How can a small protein hold on to a surface crowded with charged and polar side chains, all of which water already serves well? That was the problem posed by this largely helical site on a DNA alkylation repair protein from Actinomycetes. The structures and binding effects described here, however plausible, were computed and never measured.

The target sequence: MSASPLRQEFKETTVDVSVPQLRKNTAGFWKRHQGDPAAVTAVLIGLWTGAADTNVRMGIAMTLGPAAHTVPDAMEFLLGTVPEDDDWRVQEALAKGFDWLCAVRGWEKSQQVIEQWLQHQHHHVRRAAAEGPRVWTKRPYFADHPDDALELLGRLRADPSEYVRKSVGNSLSDISKTHPDLTLASLSEWSQEPEAAWVITRACRHLKDMRAEQTKRLLAAMKG

The starting design, an 86-residue minibinder: SREELKKRLKIVEAAVHAVRKEMRKNRRAAAAMMLVIIDASGTADPETTKAQYKELTAEHDAVQAELRKVLDPLVAEETRLERLLR

The two are predicted to dock like this:
Amino acid sequence: MSASPLRQEFKETTVDVSVPQLRKNTAGFWKRHQGDPAAVTAVLIGLWTGAADTNVRMGIAMTLGPAAHTVPDAMEFLLGTVPEDDDWRVQEALAKGFDWLCAVRGWEKSQQVIEQWLQHQHHHVRRAAAEGPRVWTKRPYFADHPDDALELLGRLRADPSEYVRKSVGNSLSDISKTHPDLTLASLSEWSQEPEAAWVITRACRHLKDMRAEQTKRLLAAMKG
Amino acid sequence: SREELKKRLKIVEAAVHAVRKEMRKNRRAAAAMMLVIIDASGTADPETTKAQYKELTAEHDAVQAELRKVLDPLVAEETRLERLLR
Repeated sequence: MSASPLRQEFKETTVDVSVPQLRKNTAGFWKRHQGDPAAVTAVLIGLWTGAADTNVRMGIAMTLGPAAHTVPDAMEFLLGTVPEDDDWRVQEALAKGFDWLCAVRGWEKSQQVIEQWLQHQHHHVRRAAAEGPRVWTKRPYFADHPDDALELLGRLRADPSEYVRKSVGNSLSDISKTHPDLTLASLSEWSQEPEAAWVITRACRHLKDMRAEQTKRLLAAMKG
Repeated sequence: SREELKKRLKIVEAAVHAVRKEMRKNRRAAAAMMLVIIDASGTADPETTKAQYKELTAEHDAVQAELRKVLDPLVAEETRLERLLR
């Protein structure tokens, strides 16, 4: 498909819609055009320049997620350009694009790309990797391997960025609802690291009720 | 040949899966022991609890580090073979 009709179609799918509708429209756009992911990538990268509309930039960030599975330029753009956007809504879209990337790769084959993003220099990329899969234990593979999710999230337990630590703490809190003992064990593993205290405390939101005595001991152990 | 690459990829994928399974087993064993240490911490002196925690995490980290030395080259080869078969 030539660039002009594809560009026009994309703009029409993103204009004047709510965020939930934007996600649906963007997923539909990808489904219709995924047969030529290089063409989609080229058009959307070109459209990003001068795109004042937040919905357009959000749509680009989400669509380039699955494209990055096979198109290196899409991955480079998600890691280099999209994270530099100052709009928090675009960073939410980056996280969603990452979620779709993992789904297209297959979740069982996504641990390497997750690790790559979790170690990235830009905190928006690290946050996108922690946030996008939420709730982690509802994703294929991680539903059966919650300890793998805890290990990956735990790599950011002392992240210098509060934006990242909020996502990690919230994600751990999610997992604690269905895996309280396993989560508590992971938090205990980190409890002697002062820099992890913020994330551990946030992760305990539900554990304080579900495992009150063990959580109290964990929080006391953190103080020495 | 393409068929040889596909056969090699299946072998490497199985090896990656086996190593990751062993890493999960080690994490689950460590998690079970962490819960024992937490449950005992209310009646143990603080230095005993700290020593148990330190010993367990050192043992766990050492096993994971050795498994990662095996895993990392396998994942790299898996990635290489996938790229060649695209």

The binder met the target with two helices. Each trial made one replacement in the template, meaning the best design up to that point, and was judged against it.

## Trial 1: position 38

With leucine in place of Ile38, on the binder's first helix, predicted binding was greatly improved. Isoleucine had rested against the target's Ser188 and Gln214, whereas leucine lay against Gln214, Arg217 and Leu218. The two side chains are isomers, so shape was the likely reason: leucine branches farther from the backbone and generally suits a helix better. This variant became the template.

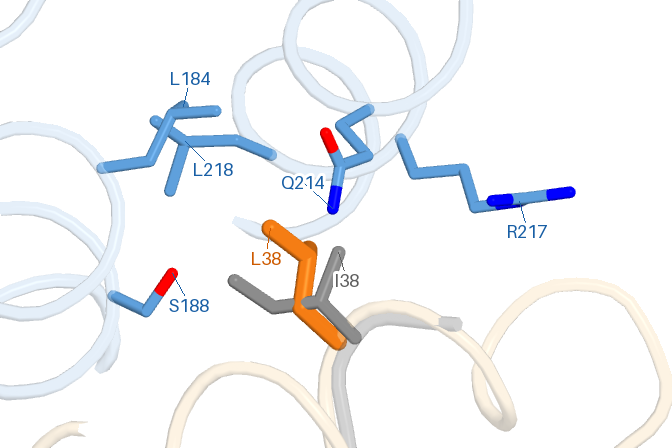
Leucine (orange) in place of the binder's Ile38 (gray), with target residues Ser188, Gln214, Arg217 and Leu218 in blue. Here and below, any dashes link polar atoms that lie close in one sampled model; the text follows the consensus of the predictions, so the two can differ.

## Trial 2: position 42

Glutamate in place of Gly42, in a binder loop, sharply reduced predicted binding. Glycine had only grazed the target's Arg217, and the variant could not be placed reliably on the target. An acid near an arginine might look attractive, but the loop may have needed glycine's small size or backbone freedom. Gly42 stayed.

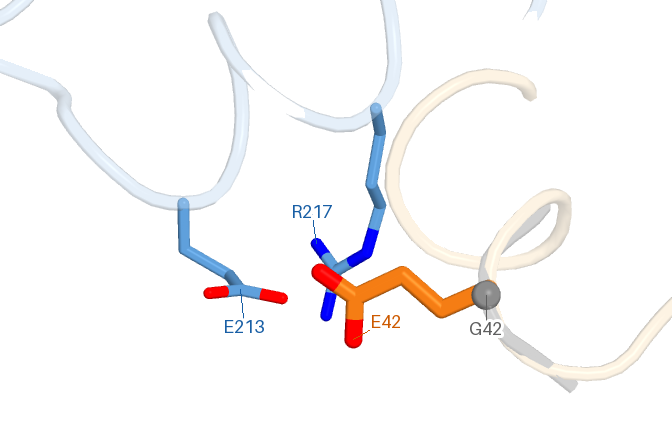
Glutamate in place of Gly42, overlaid on the template's pose near target residues Glu213 and Arg217.

## Trial 3: position 27

Predicted binding was greatly reduced by leucine in place of Arg27, on the first helix. Arginine had formed a salt bridge with the target's Asp148 and leaned on Glu151. The variant gave no trustworthy pose to inspect, though removing a positive charge beside these acids was a plausible cause. The template kept its arginine.

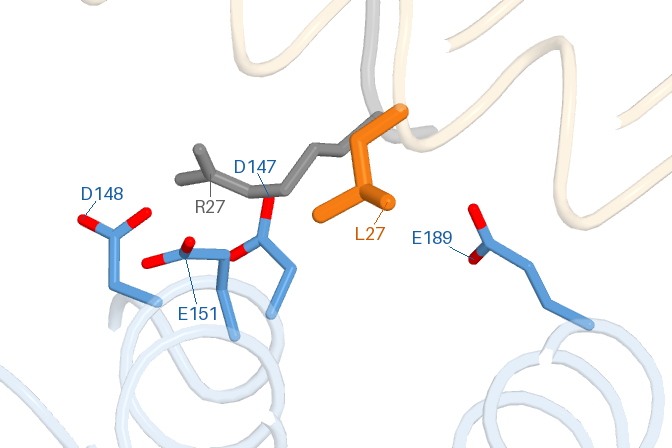
Leucine in place of Arg27, with target residues Asp147, Asp148, Glu151 and Glu189.

## Trial 4: position 35

Lysine in place of Leu35, on the first helix, left predicted binding much reduced, and was set aside. Leucine had covered the target's Asp181, Leu184 and Ala185; lysine touched only Asp181. Elsewhere, gains such as a salt bridge from binder Arg20 to target Glu115 came with losses, including the hydrogen bond from binder Asp39 to target Gln214. Despite the nearby acid, this patch seemed to prefer a nonpolar partner.

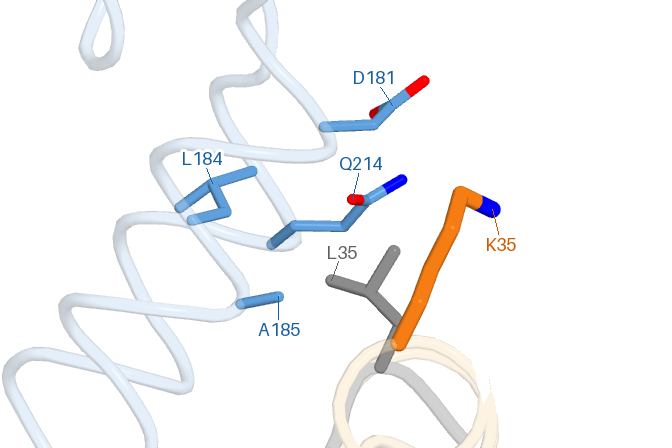
Lysine in place of Leu35, with target residues Asp181, Leu184, Ala185 and Gln214.

## Trial 5: position 68

On the second helix, tyrosine in place of Arg68 reduced predicted binding. Arginine had paired with the target's Glu115 while sitting near the like charge of its Arg155. Tyrosine hydrogen-bonded to Arg155 instead, and binder Arg24 gained a hydrogen bond to target His145. The lost salt bridge was apparently worth more than those bonds and the relief from repulsion, and Arg68 remained.

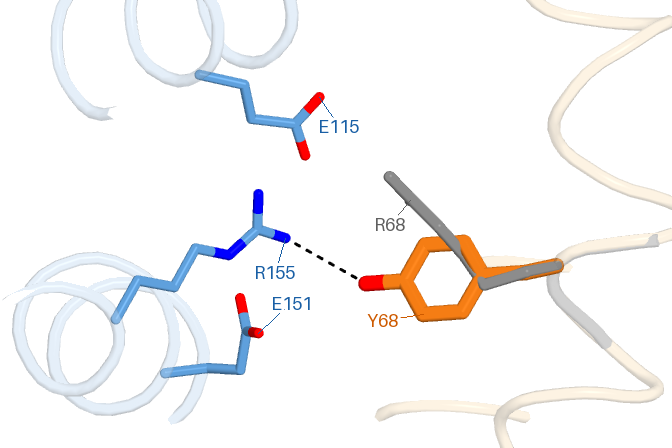
Tyrosine in place of Arg68, with target residues Glu115, Glu151 and Arg155.

## Trial 6: position 20

When the first helix carried threonine in place of Arg20, predicted binding was strongly reduced. Arginine had lain along the target's Gln111 and hydrogen-bonded to it, while threonine found no lasting contact. It was probably too short to span the gap. The template stood.

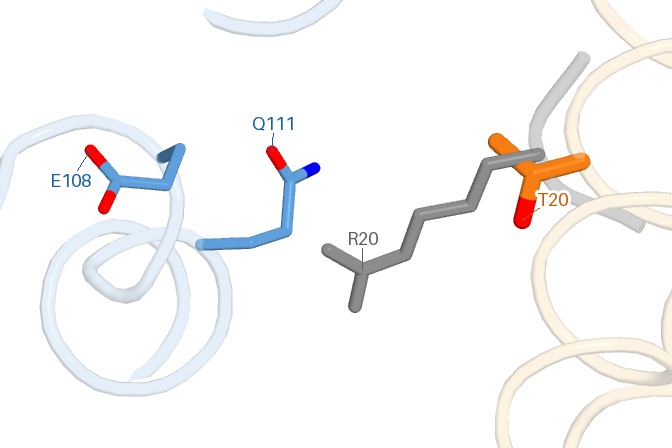
Threonine in place of Arg20, with target residues Glu108 and Gln111.

## Trial 7: position 34

Threonine in place of Met34, on the first helix, greatly reduced predicted binding and was dropped. Methionine had contacted the target's Ala185 and Glu189; threonine contacted Ala185 and Ser188. A small, polar side chain that branches close to the backbone may have filled this space poorly, or made the helix less stable.

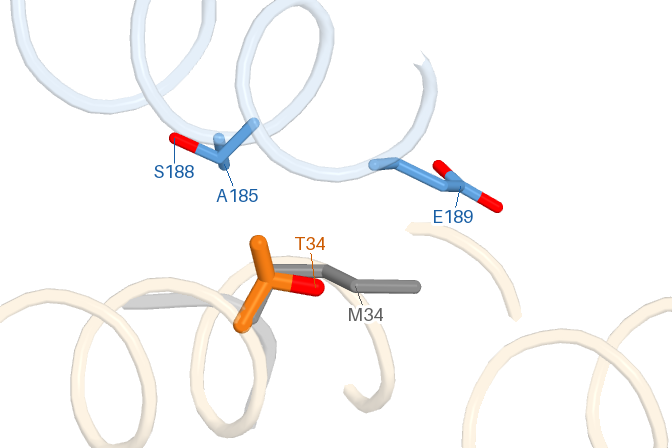
Threonine in place of Met34, with target residues Ala185, Ser188 and Glu189.

## Trial 8: position 34

Phenylalanine in place of Met34 improved predicted binding. The new residue gave up the contact with the target's Ala185, stayed against Glu189 and made a backbone hydrogen bond to Ser188. That serine also gained a hydrogen bond from binder Tyr53 and a contact with binder Leu38, which let go of target Gln214. The ring may have helped its neighbours settle around the serine. Phe34 joined Leu38 in the template.

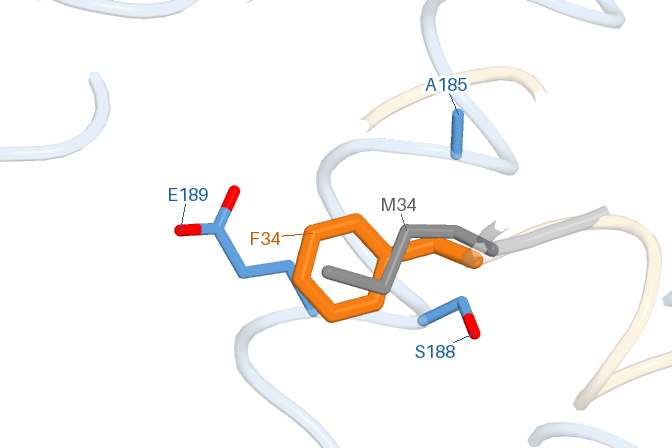
Phenylalanine in place of Met34, with target residues Ala185, Ser188 and Glu189.

## Trial 9: position 31

With valine in place of Ala31, on the first helix, predicted binding was sharply reduced. Alanine had just brushed the target's Leu182 and Ala185, and valine met both more fully. Yet distant links vanished, including the salt bridge from binder Glu13 to target Lys109 and the hydrogen bond from binder Arg20 to target Gln111. The extra bulk perhaps shifted the whole binder. Alanine was retained.

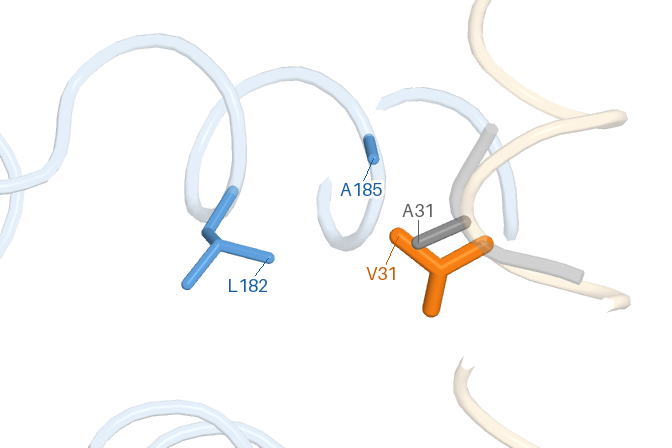
Valine in place of Ala31, with target residues Leu182 and Ala185.

## Trial 10: position 34

Predicted binding was much reduced with leucine in place of Phe34. Leucine still touched the target's Glu189, but the backbone hydrogen bond to Ser188 disappeared, as did the links from binder Arg24 to target Tyr141 and from binder Arg27 to target Asp148. Taken with the threonine result, this suggested that size and shape mattered here, beyond simply being nonpolar. Phe34 stayed.

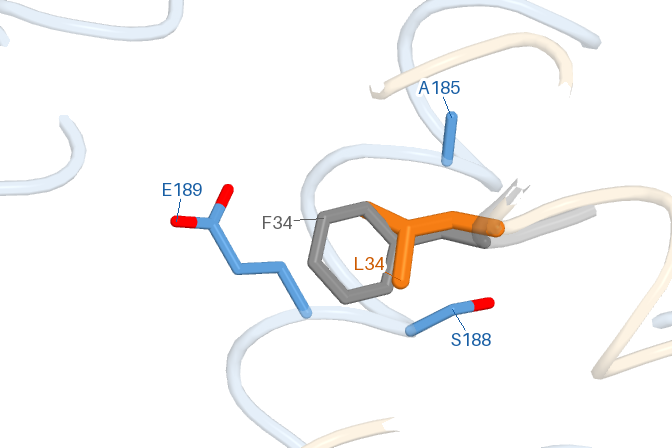
Leucine in place of Phe34, with target residues Ala185, Ser188 and Glu189.

## Trial 11: position 53

Glutamate in place of Tyr53, on the second helix, strongly reduced predicted binding and was not kept. Tyrosine had hydrogen-bonded to the target's Ser188 and rested on it and on Gln192. The variant's position on the target was too uncertain to interpret. Losing the ring and adding an acid near target Glu189 could both have contributed.

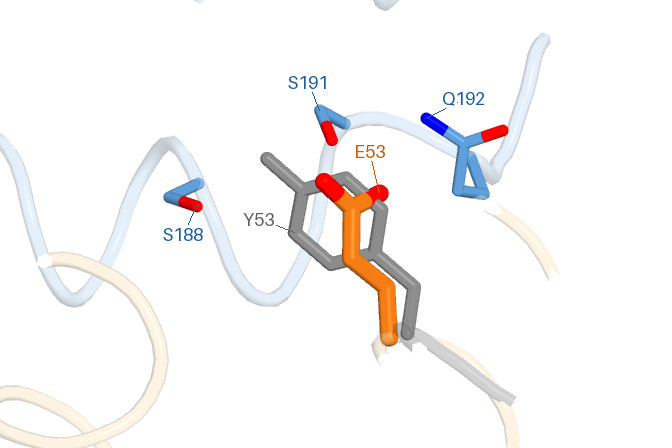
Glutamate in place of Tyr53, overlaid on the template's pose near target residues Ser188, Ser191 and Gln192.

## Trial 12: position 39

Putting methionine in place of Asp39, on the first helix, greatly reduced predicted binding. Aspartate had made a hydrogen bond to the target's Gln214 and a salt bridge with Arg217. Methionine merely lay against Gln214, and the binder's Phe34 and Leu38 lost their links to target Ser188. The carboxylate seemed to anchor this end of the helix, and it remained in the template.

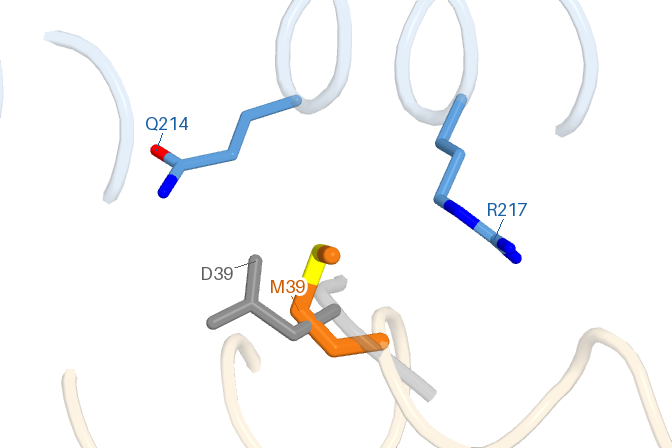
Methionine in place of Asp39, with target residues Gln214 and Arg217.

## Trial 13: position 60

Predicted binding was improved by lysine in place of His60, on the second helix. Histidine had scarcely reached the target's Glu189, whereas lysine, longer and more dependably charged, formed a salt bridge with it. That pairing probably helped, although other contacts also appeared, including a hydrogen bond from binder His17 to target Glu108. Lys60 was carried forward.

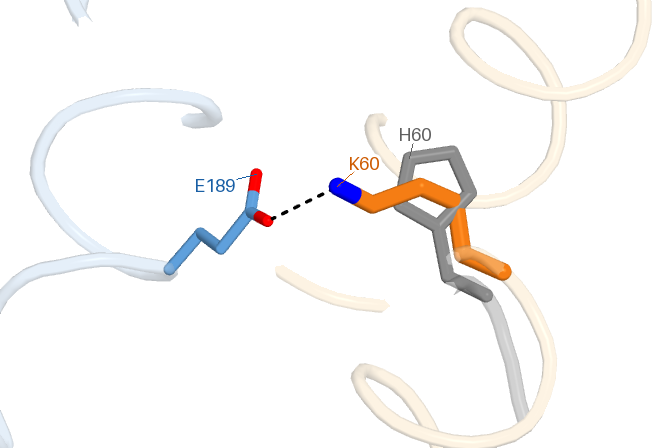
Lysine in place of His60, with target residue Glu189.

## Trial 14: position 28

Serine in place of Arg28, on the first helix, left predicted binding essentially unchanged. Arginine had made only glancing contact with the target's Asp147, and serine made none that persisted, while binder Glu78 gained a salt bridge with target Lys109. There was apparently little to lose here. The template stayed as it was.

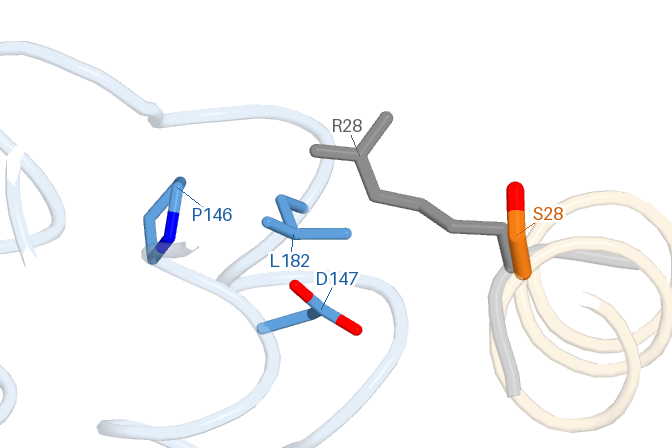
Serine in place of Arg28, with target residues Pro146, Asp147 and Leu182.

## Trial 15: position 28

With tyrosine in place of Arg28, predicted binding was about the same. The ring lay against the target's Asp147 and Leu182, a fuller contact than arginine's, but binder Arg24 no longer pressed against target Asp148. Such different side chains faring alike suggested a tolerant position. Arg28 was kept.

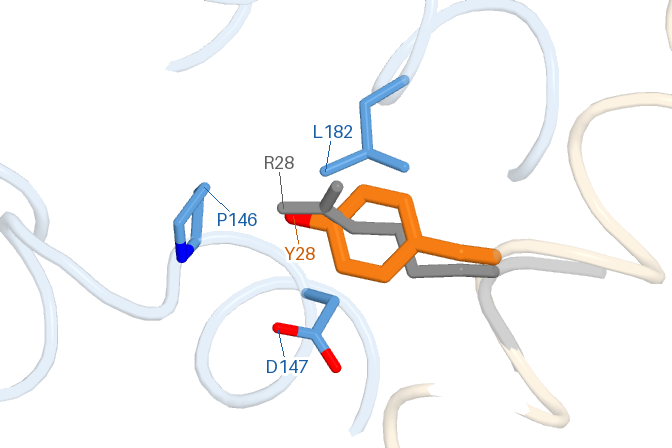
Tyrosine in place of Arg28, with target residues Pro146, Asp147 and Leu182.

## The design and the site

The best design carried leucine in place of Ile38, phenylalanine in place of Met34 and lysine in place of His60. Its predicted binding was greatly improved over the start, and its interface was modelled with confidence.

Its sequence: SREELKKRLKIVEAAVHAVRKEMRKNRRAAAAMFLVILDASGTADPETTKAQYKELTAEKDAVQAELRKVLDPLVAEETRLERLLR

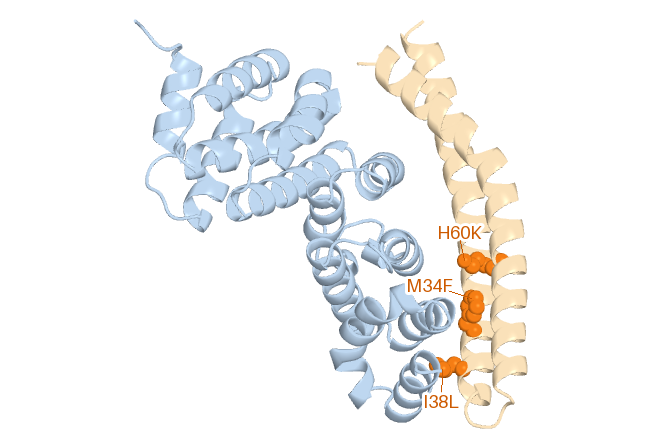
The whole final complex, with the target in pale blue, the binder in pale orange and the binder's Phe34, Leu38 and Lys60 as orange spheres.

The predictions favored a closely fitted nonpolar cluster on the binder's first helix: an aromatic ring at 34 beside target Ser188 and Glu189, leucine at 35 over target Leu184 and Ala185, and leucine at 38 reaching target Leu218. The binder's Tyr53 supported it from the second helix.

Around that cluster, they favored matched polar partners: arginines at binder positions 20, 27 and 68 for the target's Gln111, Asp148 and Glu115 respectively, lysine at 60 for its Glu189, and aspartate at 39 for its Gln214. Binder Arg24 was also well connected, but was never varied, and position 28 tolerated both replacements tried.

The predictions argued against shortening or neutralizing those polar partners, putting threonine or leucine at 34, and introducing lysine at 35 or glutamate at 53. They also favored keeping the binder's Ala31 and Gly42 small, even though each hardly met the target.